# Mutating a minibinder against a lipocalin-like protein

The target is a lipocalin-like domain-containing protein from Cyanobacteriota.

Target sequence: MSVTKLEKAEADHGFIGIWHIYEMSEWDEDYFNMETQAYIEIQADNSGDFQFGLVSGYIDGYIEQTGDKERLSFTWEGQDEMDEANGSGWLELNGDDDVEGLIGFHMGDRSTFQAKRAS

Starting binder sequence: RPRLISFREFRKRSGEILEAKADYLEYMQEFIRENPGEAEEYQAKLAYHEERFEKLLEREAAR

Co-folded model of the target and the binder:
């Protein structure tokens, strides 16, 4: 079968995959990569998980249209160090291999982030 | 009554990450010493952070 570059309609929703975070507004790289490479992973069903620094969580998300852009909006539940934590956030694509977004704690800190597709 | 500040909050006030983690462990030890009635809970948190400090040292040594 020949290649189809179907534009692939590509990309049904281009958020699927593993994204490595390389910038956050509230924390520097020394913090957000202190435990492991900071990341967000999105599955086909818009679930996923993330970790930055000592914060990790499971994502429950949905795709929405905002103007002429797509956004994956989500809530999350997980841990901040040894404490349970939860919050919300979103991602938007900047081309096929870059996203920006926000991760926030319920009634707490919020940070922007930027990430690159890992593979 | 005083509460234990998380490392995430503590780090915002400290410099290099390795130094911040070492200082945080000292802060926790003093906190536990001053609050003996809840030592069991805070000892678990201290062990958690000690383990993370070891992992951080290994990562930095590999650079």
């Amino acid at each position: 079968m020949s290649v189809t570059k179907l534009e692939k309609a590509e990309a049904d929703h281009g958020f699927i995959g593993i994204w490595h975070i390389y910038e956050m507004s509230e924390w520097d790289e020394d913090y957000f990569n202190m435990e492991t490479q900071a990341y967000i992973e999105i599955q086909a069903d818009n679930s996923g998980d993330f970790q930055f620094g000592l914060v990790s969580g499971y994502i429950d998300g949905y795709i929405e249209q905002t103007g002429d852009k797509e956004r994956l909006s989500f809530t999350w539940e997980g841990q901040d160090e040894m404490d349970e934590a939860n919050g919300s956030g979103w991602l938007e694509l900047n081309g096929d291999d870059d996203v920006e977004g926000l991760i926030g704690f319920h009634m707490g800190d919020r940070s922007t982030f930027q990430a690159k597709r890992a593979s | 009554r005083p509460r234990l500040i998380s490392f995430r909050e503590f780090r915002k006030r400290s410099g290099e990450i390795l130094e911040a983690k070492a200082d945080y462990l000292e802060y926790m030890q003093e906190f536990i010493r001053e609050n003996p009635g809840e030592a069991e809970e805070y000892q678990a948190k201290l062990a958690y952070h000690e383990e993370r400090f070891e992992k951080l040292l290994e990562r930095e040594a590999a650079r």

Every structure and binding outcome here is predicted by computer, not measured.

## Step 1: R8I and Y24L

The R8I, Y24L variant is predicted to lose much of its affinity for the target. Binder Arg8, in helix 1, forms salt bridges with target Asp80 and Asp109 and lies against target Trp27, Tyr31 and Phe105. Binder Tyr24, in helix 2, only grazes target Glu81. The mutant cannot be placed reliably, so its contacts are unknown. Losing arginine is the likelier cause, but the paired mutations cannot be separated. The starting sequence remains the working design.

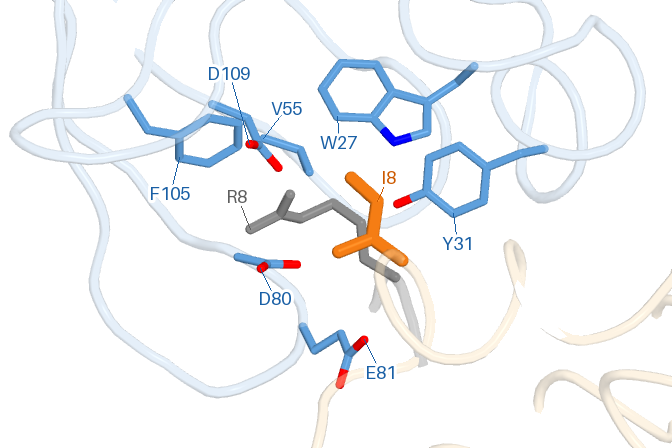
R8I, with the old side chain gray, the new one orange, and target residues, including Trp27, Asp80 and Asp109, blue. Throughout, dashed lines are the polar contacts of just the one model drawn; some don't hold up in repeat predictions, and the text doesn't count them.

## Step 2: K21Y

The K21Y form of the binder is predicted to grip the target more tightly. In binder helix 2, Lys21 only brushes target Met34 and Leu54, whereas tyrosine settles against Met34. An aromatic ring offers methionine a broad nonpolar surface, which probably explains the gain. K21Y joins the working design.

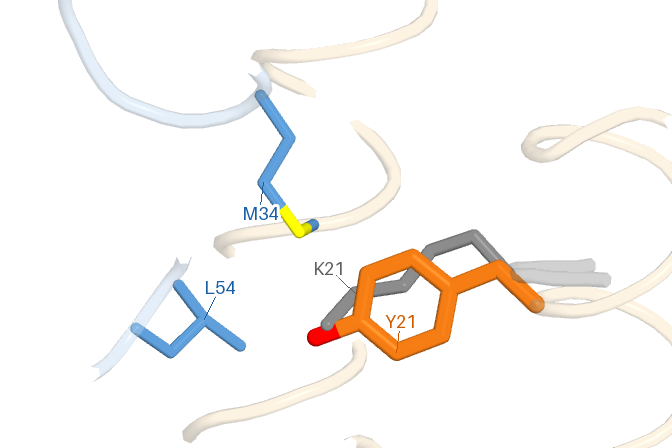
K21Y beside target Met34 and Leu54.

## Step 3: Y48F

With Y48F, the binder is expected to grip the target about the same. Either ring at this helix 3 position rests against target Glu81 and Met82, suggesting that the tyrosine hydroxyl adds little. The working design keeps Tyr48.

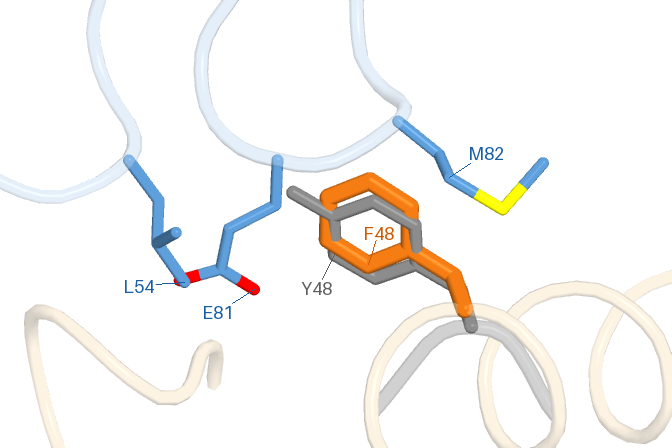
Y48F with target Leu54, Glu81 and Met82.

## Step 4: E16P

The E16P variant is predicted to gain affinity. Neither residue in this binder loop touches the target steadily, so contacts do not explain the result. Proline may stiffen the loop, or removing a negative charge may help near an acidic target surface. E16P is carried forward.

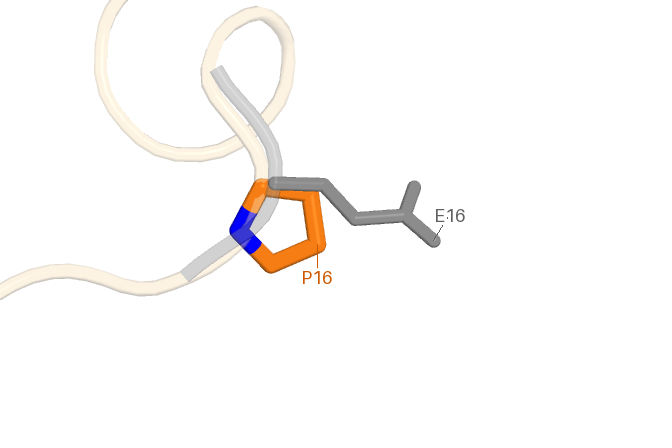
E16P, with no target residue close enough to draw.

## Step 5: H49W

The H49W form grips the target far less tightly in the prediction. Binder His49, in helix 3, hydrogen-bonds to target Glu81. Tryptophan still touches Glu81 and reaches target Leu54, but loses that bond. Although some contacts appear elsewhere, binder Tyr48 parts from Glu81 and binder Ile17 from target Asp30. The bulkier ring may unsettle the wider fit. His49 stays.

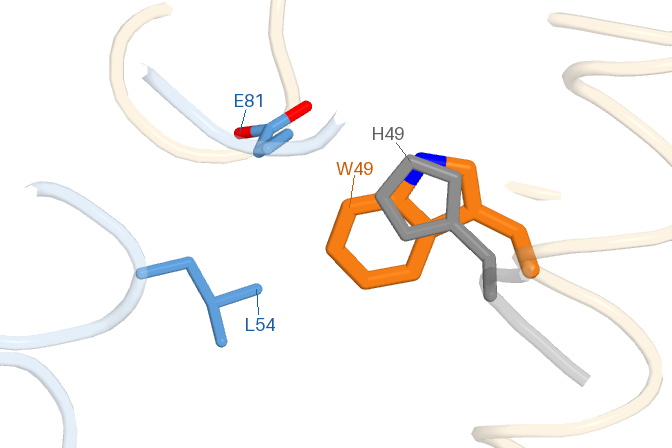
H49W next to target Leu54 and Glu81.

## Step 6: R8Y

With R8Y, the binder's modelled grip is worse. Tyrosine retains contact with target Trp27 and the backbone hydrogen bond to target Glu81, but gives up the salt bridges to target Asp80 and Asp109 and the packing against target Tyr31 and Phe105. A neutral ring apparently cannot replace arginine's flexible stem and charged tip. Arg8 stays.

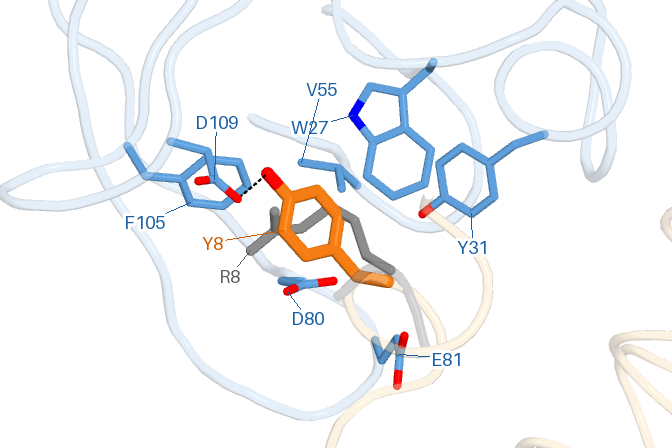
R8Y among target residues including Trp27, Tyr31, Asp80 and Asp109.

## Step 7: I17Y

The I17Y variant is expected to lose a great deal of affinity. In binder helix 2, Ile17 leans on target Asp30; tyrosine keeps that contact and adds target Met34. The contacts alone do not account for the loss, though the large, rigid ring may fit awkwardly here. The mutation is dropped.

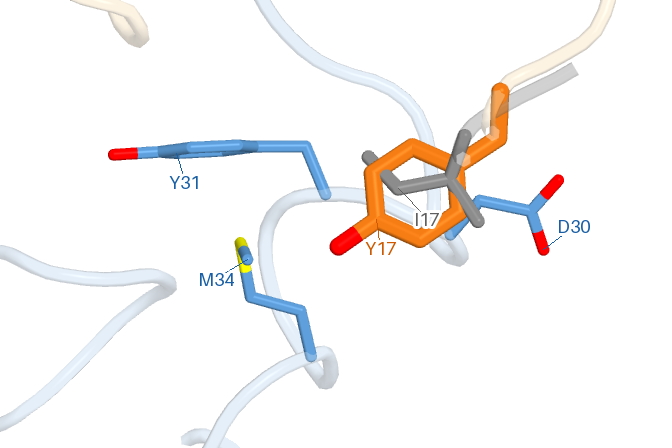
I17Y near target Asp30, Tyr31 and Met34.

## Step 8: R8E

The R8E form is computed to hold the target less tightly. Glutamate hydrogen-bonds to target Trp27 and still touches it and target Tyr31, but arginine's salt bridges to target Asp80 and Asp109 disappear, along with its contact to target Phe105. Tyrosine loses these too, suggesting that this acidic pocket prefers a long, positive side chain. Arg8 again stays.

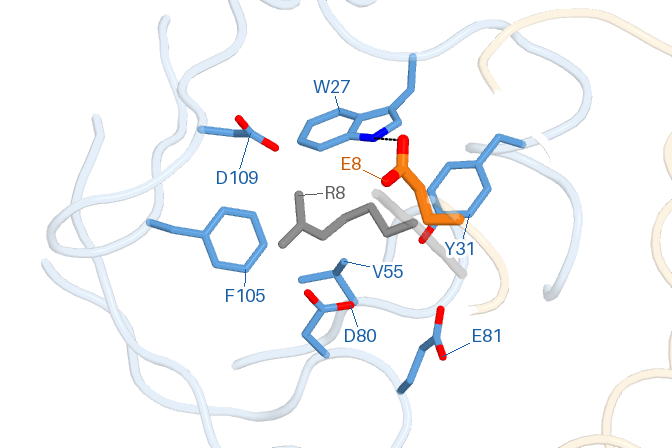
R8E with target residues including Trp27, Asp80, Phe105 and Asp109.

## Step 9: R11K and I17L

With R11K and I17L, the binder is predicted to grip the target better. In binder helix 1, Lys11 bridges to target Asp30 where arginine pairs with target Asp28, and contact with target Tyr31 persists. Binder Leu17 keeps isoleucine's contact with Asp30, adds a backbone hydrogen bond to it, and meets target Met34.

Nearby, binder Arg8 gains a backbone hydrogen bond to target Trp27, and binder Lys12 comes to rest against that residue. The whole region seems to seat more closely, although this step cannot divide the credit. Both mutations enter the working design.

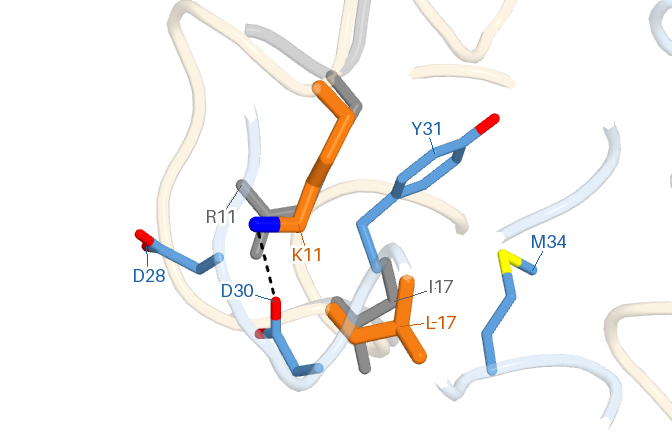
R11K and I17L alongside target Asp28, Asp30, Tyr31 and Met34.

## Step 10: R52I

The R52I variant is predicted to keep roughly the affinity of the working design. This helix 3 mutation trades a salt bridge with target Glu35 for nonpolar contact with target Leu54, while binder Leu56 slips off target Met34. The gains and losses may cancel. Arg52 stays.

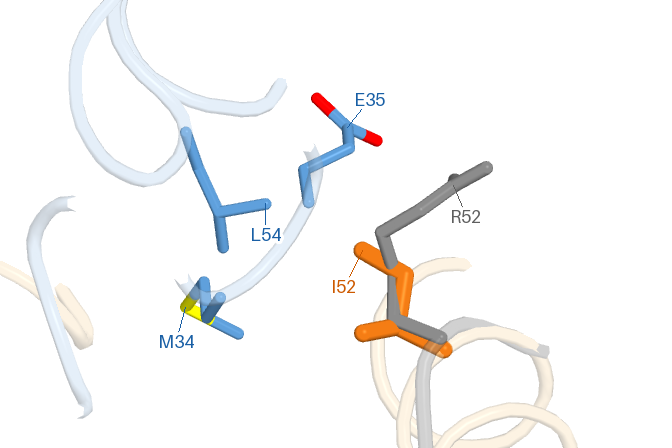
R52I beside target Met34, Glu35 and Leu54.

## Step 11: A44R

The A44R form is expected to grip about as tightly as the working design. Alanine and arginine at this helix 3 position both merely skim target Met82, and the added charge finds no salt-bridge partner. Ala44 is retained.

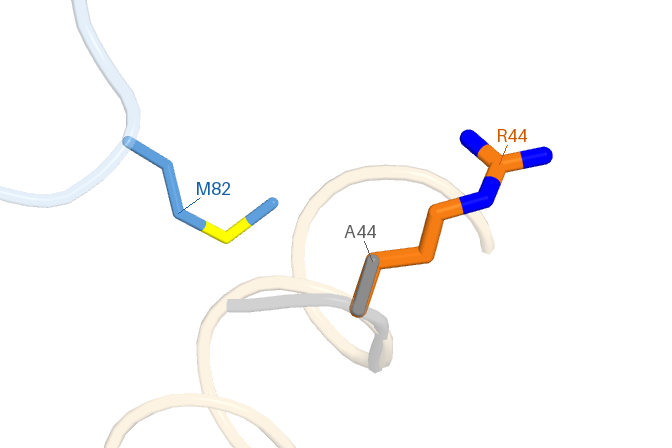
A44R near target Met82.

## Step 12: K11R

With K11R, the binder is predicted to grip the target worse. Restoring arginine moves the salt bridge from target Asp30 back to Asp28, and binder Leu17 loses both its backbone hydrogen bond to Asp30 and its contact with target Met34. This reversal isolates position 11: with Leu17 present, lysine matters, perhaps because its shorter side chain lets helix 2 sit closer. Lys11 stays.

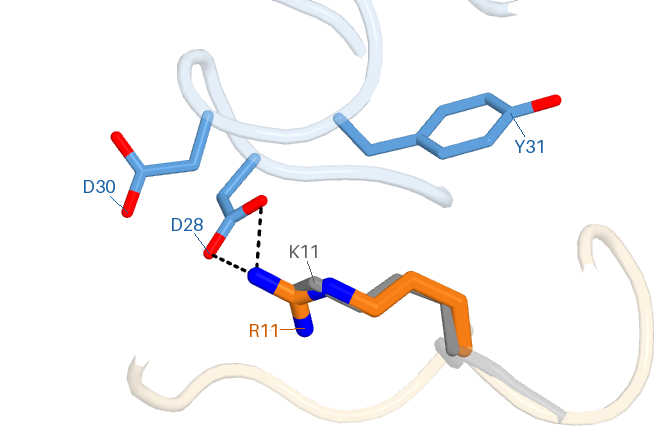
K11R with target Asp28, Asp30 and Tyr31.

## Step 13: Y48F

Made on the updated working design, the Y48F variant has about the same predicted affinity. Phenylalanine preserves the packing against target Glu81 and Met82, so the ring again seems to matter more than its hydroxyl. Binder Leu56 leaves target Met34 at no evident cost. Tyr48 remains.

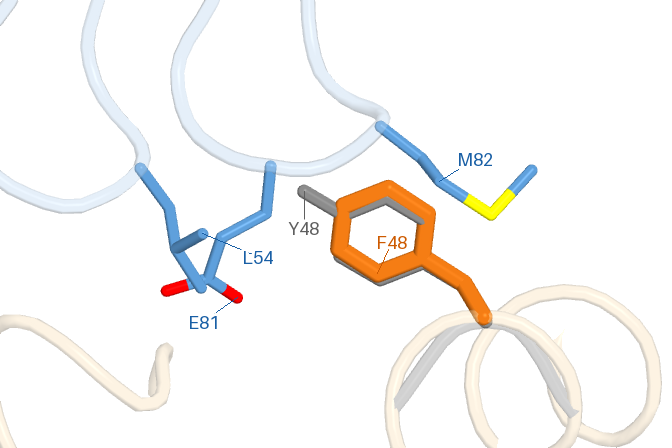
Y48F beside target Leu54, Glu81 and Met82.

## Step 14: K55R

The K55R form is modelled to hold the target about as tightly. Binder Lys55, in helix 3, has no lasting target contact, while arginine forms a salt bridge with target Glu35. That glutamate already pairs with binder Arg52, which may leave little for another positive charge to add. Lys55 stays.

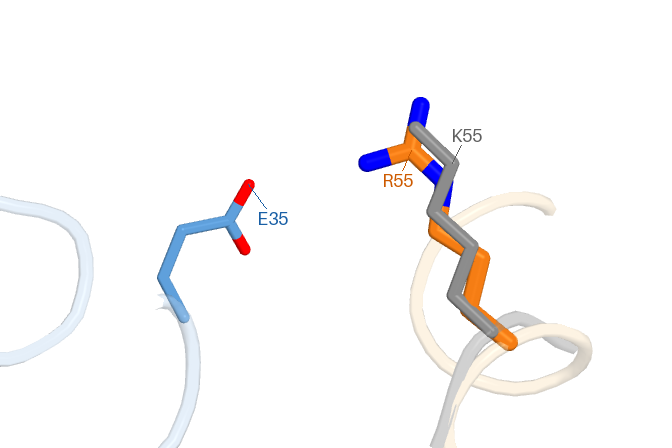
K55R next to target Glu35.

## Step 15: R13G

With R13G, the binder's predicted grip is about the same. Neither residue at this helix 1 position engages the target consistently. Glycine often destabilizes helices, but no penalty is apparent here, even though binder Leu56 loses contact with target Met34. Arg13 is kept.

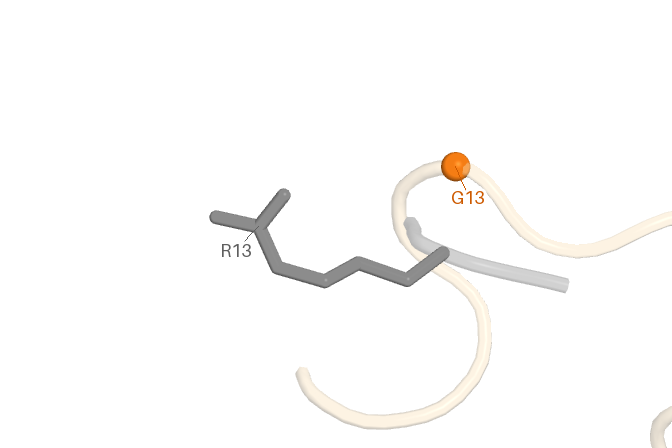
R13G, with no target residue near enough to show.

## Step 16: K12F

The K12F variant is predicted to lose affinity. Binder Lys12, in helix 1, bridges target Glu26 and Asp109 and lies against target Trp27. Phenylalanine only rests on Glu26, and binder Arg8 loses its backbone hydrogen bond to Trp27. An uncharged ring is probably a poor partner for these carboxylates. Lys12 stays.

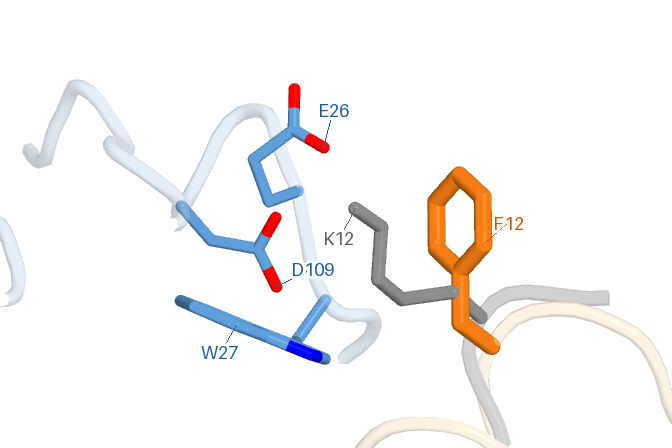
K12F among target Glu26, Trp27 and Asp109.

## Step 17: F53Y

The F53Y form is expected to grip with much the same strength. Neither ring at this helix 3 position makes sustained contact with the target, so the added hydroxyl presumably has little to offer. Binder Leu56 again disengages from target Met34. Phe53 remains.

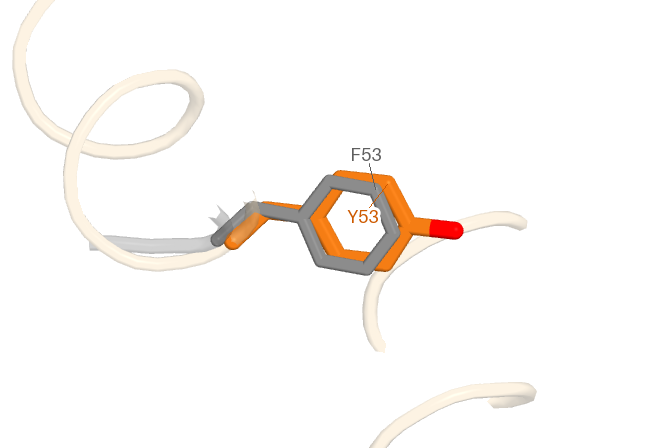
F53Y, with no target residue within drawing range.

## Step 18: A44R and R52I

With A44R and R52I together, the binder is predicted to grip about the same. Binder Arg44, like alanine, hardly reaches target Met82. Binder Ile52 exchanges the bridge to target Glu35 for contact with target Leu54, and binder Leu56 leaves target Met34. The pair behaves as each mutation does alone, and neither is adopted.

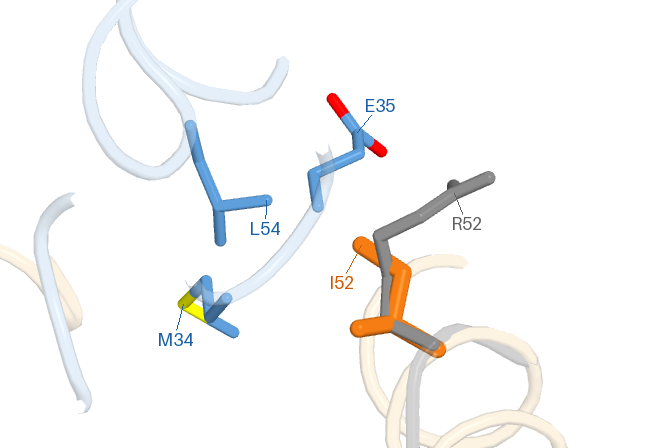
R52I near target Met34, Glu35 and Leu54.

## The resulting design

The best design carries R11K, E16P, I17L and K21Y. It is predicted to bind far better than the starting binder, and its interface is modelled with confidence.

Final binder sequence: RPRLISFREFKKRSGPLLEAYADYLEYMQEFIRENPGEAEEYQAKLAYHEERFEKLLEREAAR

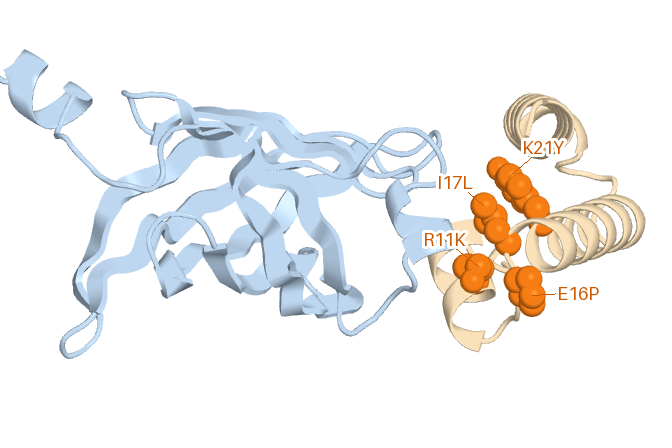
The final complex, with the target pale blue, the binder pale orange, and side chains that differ from the start as orange spheres.

## What this target wants from a binder

The predictions favor positive side chains on binder helix 1, facing the target's acidic residues: Arg8 for target Asp80 and Asp109, Lys12 for target Glu26 and Asp109, and Lys11 for target Asp30. Shape counts as well as charge, since lysine is preferred to arginine at position 11 alongside Leu17.

Around target Met34, they favor nonpolar packing from binder Leu17 and Tyr21, with proline at position 16 in the preceding loop. Binder Phe7 also covers this patch, though it is untested.

On binder helix 3, they favor keeping the compact, hydrogen-bonding His49 against target Glu81, and accept tyrosine or phenylalanine at position 48. Binder Lys45 and Arg59 make polar contacts whose importance is untested. The substitutions tried at binder positions 13, 44, 52, 53 and 55 change little.

For predicted affinity, avoid removing the positive charge at binder positions 8 and 12, or introducing bulky rings such as tyrosine at 17 and tryptophan at 49, even when they add contacts.